Designing an antibody against an ArsR family regulator

The target was an ArsR family transcriptional regulator from Rubrobacteraceae, possibly a single domain of the full protein.

Target sequence: MARSGTVLRPSAAGEESLVALGRALCDPVRAGMLLALAREGGSRGICVCELVERFGMGQSRISYHLGRLREAGLVREERRGKWSYYSLDREAAGALLGAAGRALLGGEGR

Starting antibody Fv: VH: EVQLQQSGPELVKPGASVKVSCKASGYTLDSGFIYWVKQNHGESLEWIAYISPHSDRKFYNQKFQGKATVTLDKSSSTAFMHLNSLTSEDSAVYYCARFSGNERFWGQGTLVTVSA VL: QAVVTQESALTTSPGETVTLTCRSSTGAVGDYYNYNWVQEKPDHLFSGLIGVDSDRAPGVPARFSGSLTGDKAVLTITGAQTEDEAIYFCALKYLDSYVFGGGTKLTVL

A model of the two together, with the target as the first chain:
């Protein structure tokens, strides 16, 4: 997160959080992937092989979308043998949502 | 040459159970999804359930919760669907299908007839 | 609950191009909807036609092609043949929901 000084403008961290969320969520495929990961729950994650079938996309297209989510810090990859698994990073997602919420709503307390 | 060979037709009485098998040949059953589909009197299709050979995760159409149970035996490359408490409304042709990448293989169907 | 809608029947002639459509009542059939086209020939012979990335399933003739456009999944038969006379089902899937259309009976005269 960028450090906030005593400025009248939104902090760089707040702006960065809003942009990160926007880039991650602006695509229906990525929103659907996040929902699938959230519904499966826990640390076990979902295999890329299963995401291929769920979204009707080849592995390169799936990996592209997962890459966008990983860049936003919303998912974590784990390799188990020849299989790649993805899970929702709940702590990082919570931190990102919290930062975005503070940027949009926290100004009310001033 | 992936093929799905289903068990033969079943003629049973109301209240009975049946177990339909679906044997895969030409590959190792370790990826993709195995779907089970009901065809009502040569008309509409309904999915019943699917199961992942990779993770053993099972997903059921709510309409078939409690009616159908799907399982896999990886050592024999065979998927199974068990239907319990049969009524005349369960009379149909039942299909298994394997979806993996661009593979879309269907079994030949299993006729289940429930007759008093 | 989503409803998947297809043309009930279409008639074409050998050599013609015919297009079958498949729509969801819940909106667009975009990139995140998994879809399938399945051919049913007489005696309950089912053959899957289209897989991931709209690629043809193994052994499916090149005259069959699948695509997603806006609010529909499409199956195109370029240069229809008499053996293409069949019932064609589409199915749409989103996460763990999977719904078949009512089927399109294609007649080739």
């Amino acid at each position: 997160m960028a450090r906030s000084g005593t400025v009248l403008r939104p902090s760089a961290a707040g702006e960065e959080s809003l942009v990160a969320l926007g880039r991650a969520l602006c695509d229906p495929v990525r929103a659907g992937m996040l929902l699938a990961l959230a519904r499966e729950g826990g640390s076990r994650g979902i295999c890329v092989c299963e995401l291929v079938e769920r979204f009707g996309m080849g592995q390169s297209r799936i990996s592209y979308h997962l890459g966008r989510l990983r860049e936003a810090g919303l998912v974590r990859e784990e390799r188990r043998g020849k299989w790649s698994y993805y899970s929702l990073d709940r702590e990082a997602a919570g931190a990102l949502l919290g930062a975005a919420g503070r940027a949009l709503l926290g100004g009310e307390g001033r | 040459e992936v093929q799905l060979q289903q068990s033969g037709p079943e003629l049973v009485k109301p209240g009975a159970s049946v177990k339909v098998s679906c044997k895969a040949s030409g590959y190792t059953l370790d990826s993709g999804f195995i779907y089970w589909v009901k065809q009502n009197h040569g008309e509409s299709l309904e999915w019943i359930a699917y199961i992942s050979p990779h993770s053993d995760r099972k997903f059921y159409n709510q309409k078939f919760q409690g009616k159908a149970t799907v399982t896999l035996d990886k050592s024999s490359s065979t998927a199974f669907m068990h239907l319990n408490s049969l009524t005349s409304e369960d009379s149909a042709v039942y299909y298994c299908a394997r979806f993996s990448g661009n593979e879309r293989f269907w079994g030949q169907g299993t006729l289940v007839t429930v007759s008093a | 609950q989503a409803v998947v809608t297809q043309e009930s029947a279409l008639t074409t002639s050998p050599g013609e191009t015919v297009t079958l459509t498949c729509r969801s009542s819940t909106g667009a059939v975009g990139d995140y909807y998994n879809y399938n086209w399945v051919q049913e020939k007489p005696d309950h012979l089912f053959s899957g036609l289209i897989g991931v990335d709209s690629d043809r399933a193994p052994g499916v003739p090149a005259r069959f092609s699948g695509s997603l456009t806006g609010d529909k999944a499409v199956l195109t038969i370029t240069g229809a043949q008499t053996e293409d006379e069949a019932i064609y089902f589409c199915a749409l899937k989103y996460l763990d929901s999977y719904v078949f259309g009512g089927g399109t009976k294609l007649t080739v005269l």

The site centered on a helix carrying the acidic E50 and E53 and the basic R54. Loops on either side offered backbone groups at G45, G56 and G58, and nearby lay P28, V29, R39, E40, R61, W83 and Y85.

Target residues have no prefix here, while H: and L: mark the antibody's heavy and light chains, each numbered sequentially. Each mutant was made from, and compared with, the best design so far, called the parent. No affinity was measured, and every structure and outcome below is a prediction.

1. H:S52R, in CDR-H2, was disfavored by the calculation. The serine had made a hydrogen bond to E50, whereas the arginine could not be placed reliably. A positive charge might seem a natural partner for glutamate, but this side chain was probably too long for a spot where a short hydroxyl already reached.

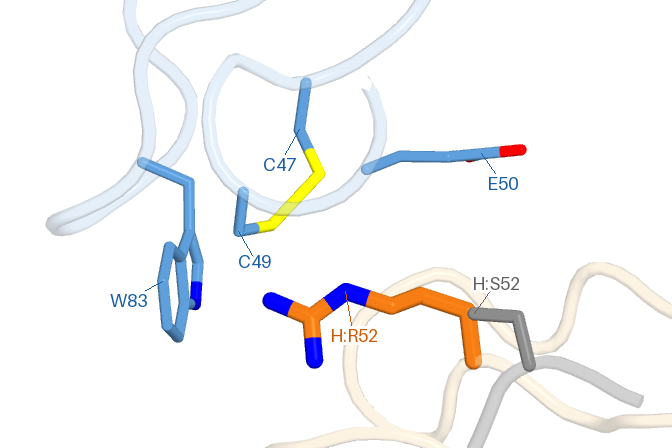
H:S52R near C47, C49, E50 and W83, with the old side chain in gray, the new one in orange and target residues in blue. Each close-up shows one of several predicted models, with close polar atoms joined by dashes; only those that persist from model to model count as bonds in the text.

2. L:D96Q, in CDR-L3, was expected to hurt. The aspartate's salt bridge with R39 gave way to a hydrogen bond from glutamine to E40, and H:H54 lost its hold on Y85. Trading a charge pair for a neutral contact may have cost more than new heavy-chain packing on C49 and W83 returned.

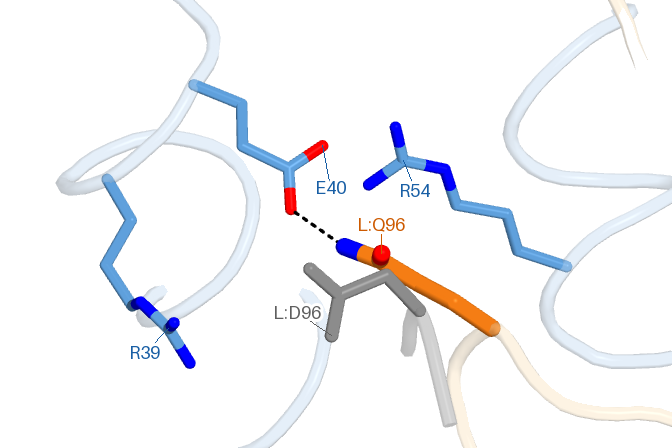
L:D96Q with target residues R39, E40 and R54.

3. L:N34Q, in CDR-L1, left the prediction essentially unchanged, so the parent stayed. The longer amide gave up a hydrogen bond to the E53 backbone, kept its contact with G56 and added F55. Elsewhere, new hydrogen bonds to E50 and the R54 backbone came with lost packing on V29 and A36. The gains and losses seemed to cancel.

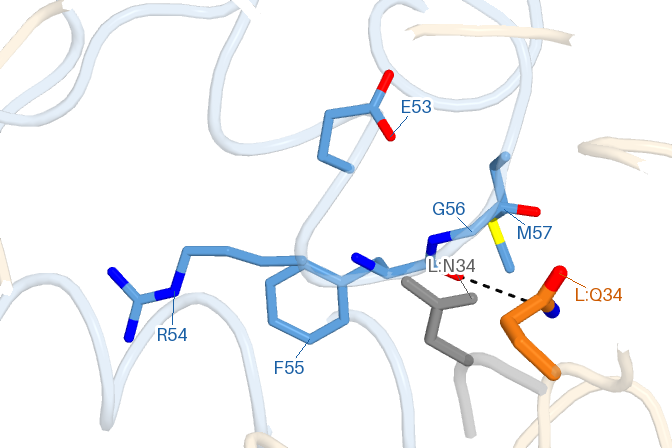
L:N34Q beside the target stretch from E53 to M57.

4. The calculation disfavored H:S31D/H:F33W/H:R57N, which spanned CDR-H1 and CDR-H2. H:D31 found no lasting partner, and H:W33 lay against E50 and E53 as the phenylalanine had. H:N57 only grazed E40, giving up the arginine's salt bridge with E50 and hydrogen bond to the G45 backbone. That loss was a plausible cause, although the three substitutions were not tested separately.

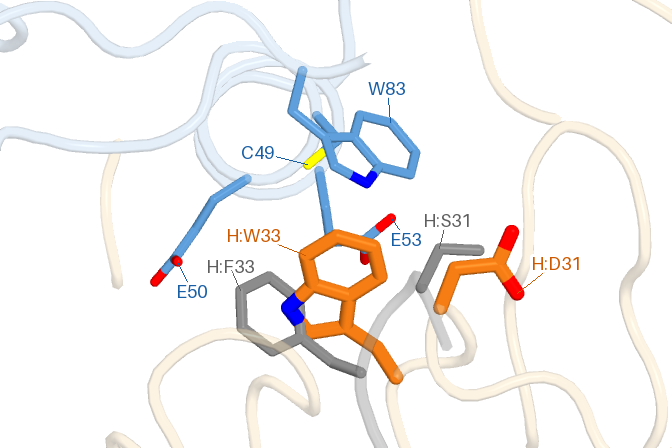
H:F33W and H:S31D with C49, E50, E53 and W83.

5. L:D53Y, in CDR-L2, was expected to hurt badly. The aspartate had made hydrogen bonds to the backbone of G56 and G58, rested against M57 and formed a salt bridge with R61. No trustworthy pose emerged for the tyrosine. A bulky, neutral ring could not supply the charge pair and probably fitted poorly against this loop.

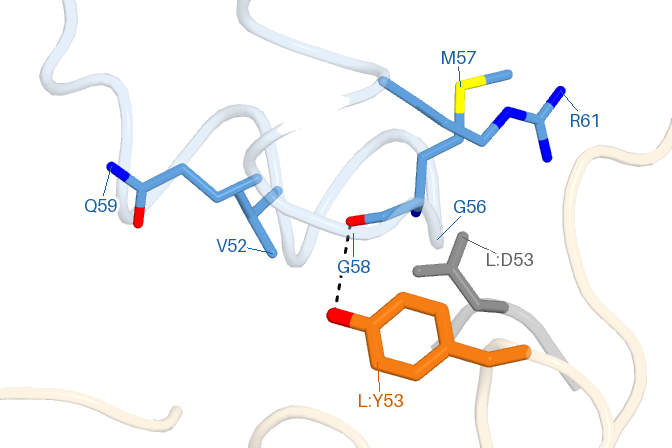
L:D53Y with V52, G56, M57, G58 and R61.

6. L:D31E, in CDR-L1, made no clear difference to the calculation and was not kept. The aspartate had touched M57 and paired with R61, while the glutamate made no stable contact. Salt bridges from H:R104 to E53 and from L:D96 to R39 also disappeared, and L:L95 shifted from A36 to F55. The contacts did not explain why these losses cost so little.

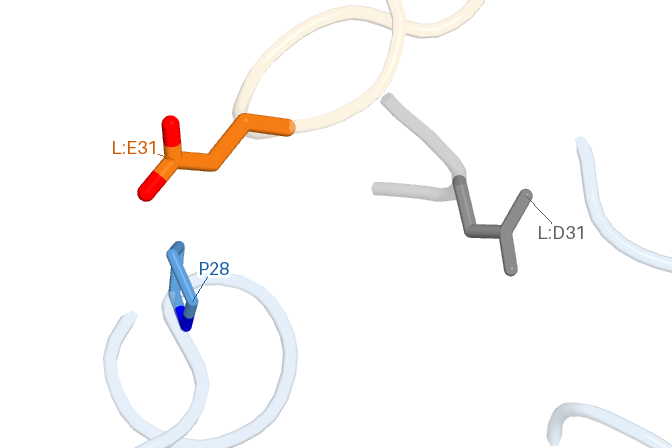
L:D31E near P28, with the old binder overlaid on the new pose.

7. H:F99G, in CDR-H3, was favored by the calculation and became the parent. Both the phenylalanine and the glycine only brushed E53. Elsewhere, however, H:Y35 settled against E53 and the H:S55 backbone gained a hydrogen bond to E50, while L:L95 lost its packing on A36. Removing the ring may have let neighboring residues fit the acidic helix more closely.

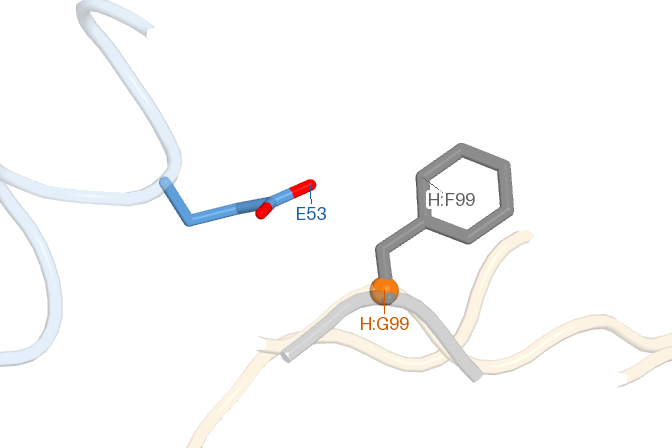
H:F99G with target residue E53.

8. H:P53D, in CDR-H2, was expected to help and was carried forward. Neither residue held a steady contact with the target, and no other contacts changed, so the interface offered no explanation. Replacing a rigid proline might have relaxed the loop that presents H:S52, H:H54 and H:S55.

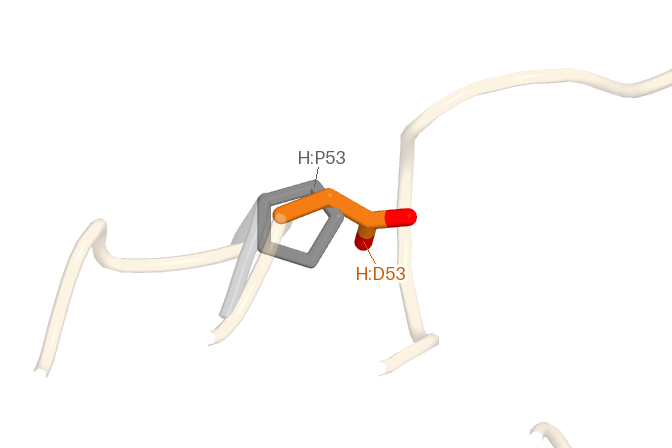
H:P53D, with no target residue close enough to be drawn.

9. H:Y50D/L:G30T/L:Y98V altered CDR-H2, CDR-L1 and CDR-L3 together; the calculation favored it, and all three substitutions passed into the parent. H:D50 formed a salt bridge with R54 where the tyrosine had made no lasting contact. The two light-chain positions had no steady partner before or after. L:K93 also gained a salt bridge with E53, while the previous parent's bridges from H:R57 to E40 and from L:D96 to R54 were lost. Better charge pairing along the helix was a reasonable explanation, but no single substitution could be credited.

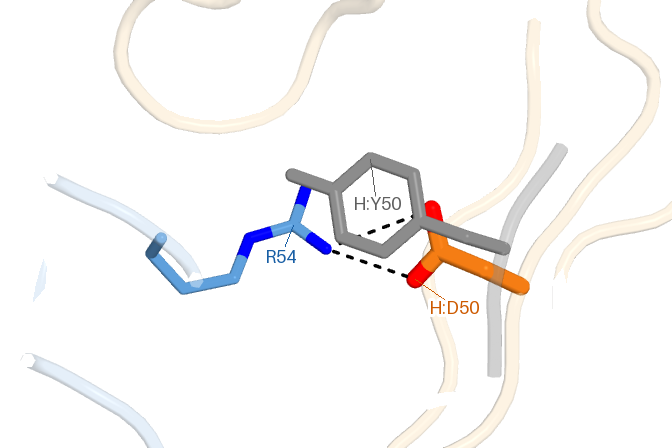
H:Y50D with target residue R54.

10. L:N34E, in CDR-L1, was disfavored. In this parent, the asparagine made hydrogen bonds to the backbone of E53 and R54 and lay against R54, F55 and G56. Glutamate kept only the G56 contact and brought a negative charge close to E53. Since the similarly sized glutamine had been tolerated earlier, charge and the missing hydrogen-bond donor were likelier problems than length.

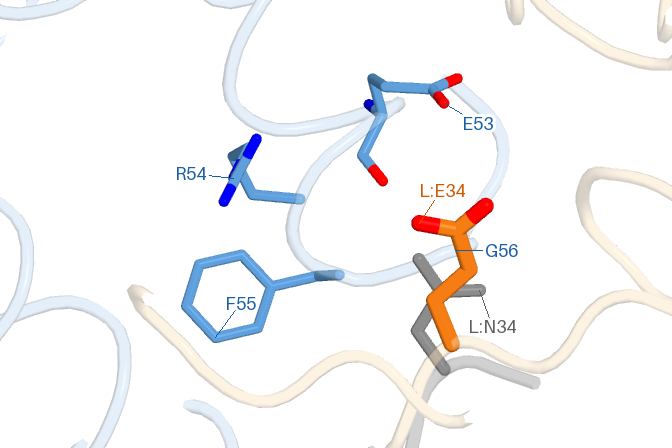
L:N34E with E53, R54, F55 and G56.

11. L:L95V, in CDR-L3, was expected neither to help nor to hurt, and the leucine was retained. It had only skimmed L35, A36, R39 and R54, whereas valine sat against A36 and F55 and made a hydrogen bond to R54 through its backbone. The closer contacts brought no predicted advantage.

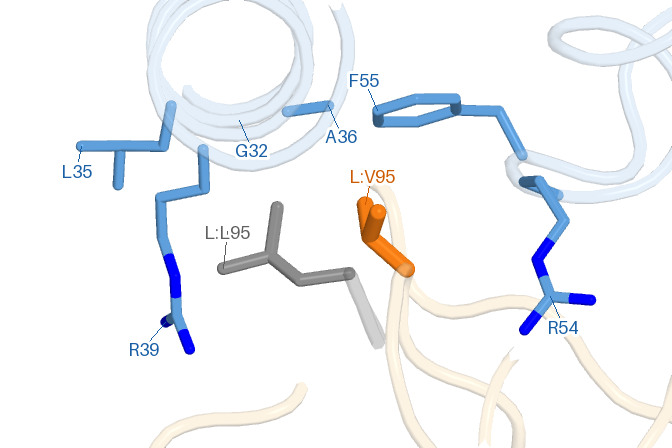
L:L95V among L35, A36, R39, R54 and F55.

12. The calculation disfavored H:R104K, in CDR-H3. Lysine preserved the salt bridge with E53, and elsewhere L:D31 regained its bridge with R61 while H:S52 lost packing on E50. These changes did not clearly account for the result. Arginine's broad guanidinium group may have held the carboxylate in a way that lysine's single amine could not.

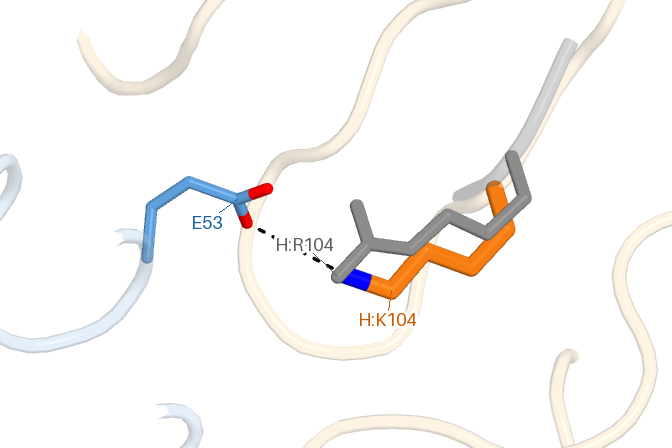
H:R104K with target residue E53.

13. H:D50Y/H:R57W/L:Y32R, in CDR-H2 and CDR-L1, was expected to hurt. Restoring H:Y50 removed the salt bridge with R54. H:W57 lay against R44, I46 and E50, but lacked the arginine's bridge with E50 and its hydrogen bonds to the backbone of E40 and G45. L:R32 kept the contact with P28 and lost V29, and L:K93 lost its bridge with E53. The missing charge pairs may have outweighed the added packing, though this mutant alone could not show which substitution was responsible.

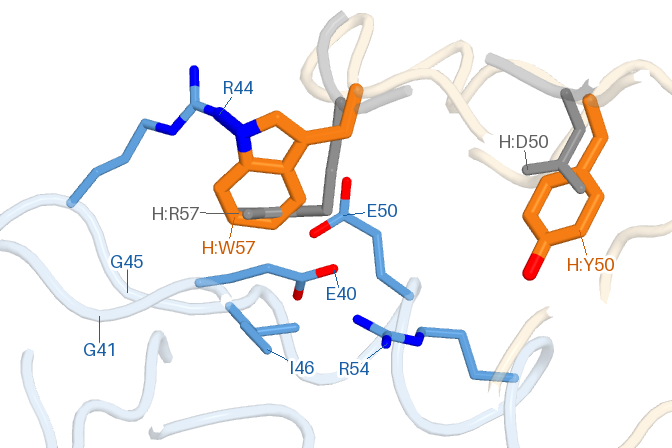
H:R57W and H:D50Y with E40, R44, G45, I46, E50 and R54.

14. With H:S100R, in CDR-H3, the prediction stayed about level and the parent was kept. Like the serine, the arginine made only glancing contact with E53, and the one addition was H:S31 against C49. Placing a positive charge near an acidic residue was not enough to create a salt bridge.

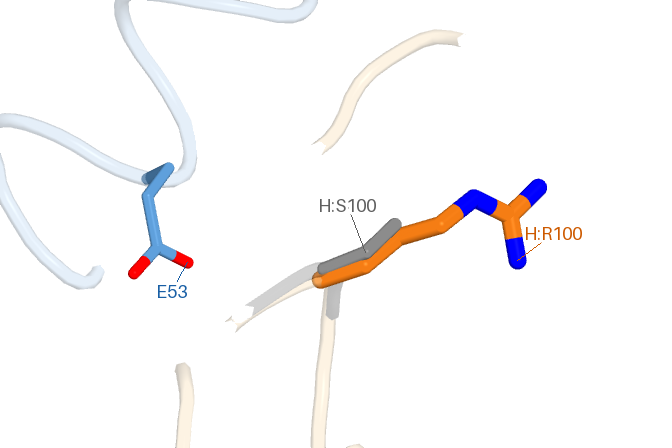
H:S100R with target residue E53.

15. H:S52K, in CDR-H2, was strongly disfavored by the calculation. Lysine still touched E50 but lost the serine's hydrogen bond. Its neighbors suffered too, as H:S55 lost a hydrogen bond to E50 and H:H54 came away from C47 and C49. Together with the arginine mutant, this suggested that a long side chain here disturbed the loop's fit, even with a complementary charge.

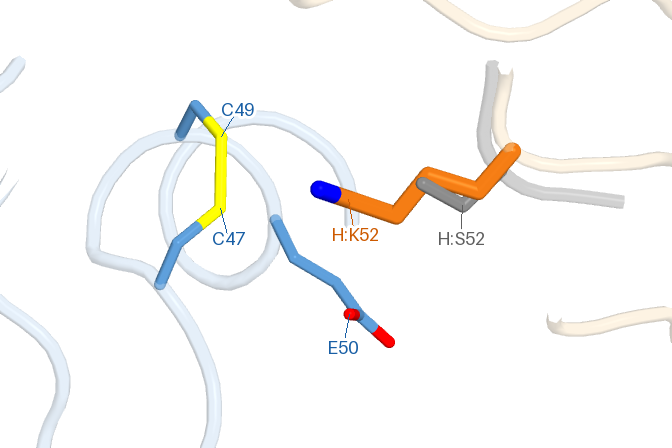
H:S52K with C47, C49 and E50.

16. L:Y32R alone, in CDR-L1, was expected to help and was kept. The tyrosine had rested on P28 and V29, and the arginine retained only P28. Elsewhere, L:D31 regained M57, and H:R57 exchanged a hydrogen bond to the E40 backbone for a salt bridge with E40, while coming close to the like-charged R54. H:D50 lost its bridge with R54, and H:F59 its packing on E40. These mixed changes gave no clear reason for the gain, but the result pointed to the heavy-chain pair as the likely trouble in mutant 13.

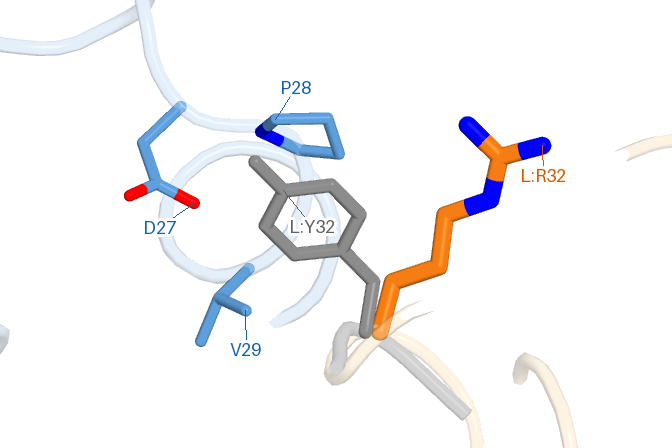
L:Y32R with D27, P28 and V29.

The best design overall carried H:Y50D/H:P53D/H:F99G/L:G30T/L:Y32R/L:Y98V. The calculation strongly favored it over the starting antibody, and its interface was predicted with confidence.

Final sequences: VH: EVQLQQSGPELVKPGASVKVSCKASGYTLDSGFIYWVKQNHGESLEWIADISDHSDRKFYNQKFQGKATVTLDKSSSTAFMHLNSLTSEDSAVYYCARGSGNERFWGQGTLVTVSA VL: QAVVTQESALTTSPGETVTLTCRSSTGAVTDRYNYNWVQEKPDHLFSGLIGVDSDRAPGVPARFSGSLTGDKAVLTITGAQTEDEAIYFCALKYLDSVVFGGGTKLTVL

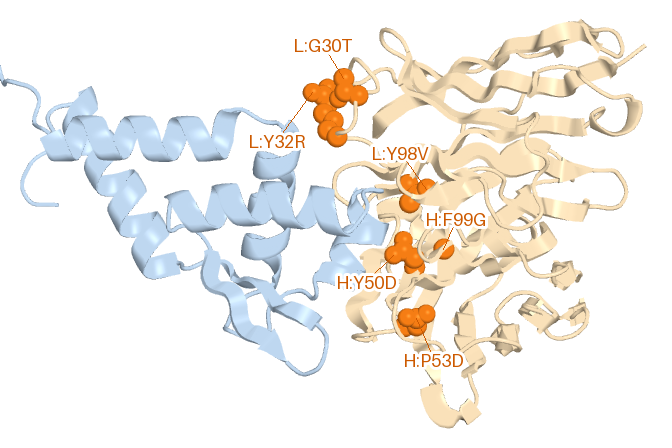
The final complex, with the target in pale blue, the binder in pale orange and the side chains that differ from the start as orange spheres.

Taken together, the predictions favored a binder that surrounded E50 and E53 with well-fitted partners. E50 was met by the small hydroxyls of H:S52 and H:S55 and by H:R57, which was only ever replaced alongside other substitutions. E53 was met by the aromatic H:F33 and H:Y35, by arginine in preference to lysine at H:104, and along its backbone by a neutral amide at L:34. Aspartates suited the basic parts of the site, with L:D53 binding R61 and the G56 to G58 loop in the models, and L:D96 pairing with R39 or R54.

Around that core, the predictions favored glycine at H:99, aspartate at H:53 and arginine at L:32, plus H:D50, L:T30 and L:V98 as a set. Most of these made little direct contact. The changes they advised against were long basic side chains at H:52, a bulky neutral ring at L:53, a negative charge at L:34 and removal of the charge at L:96.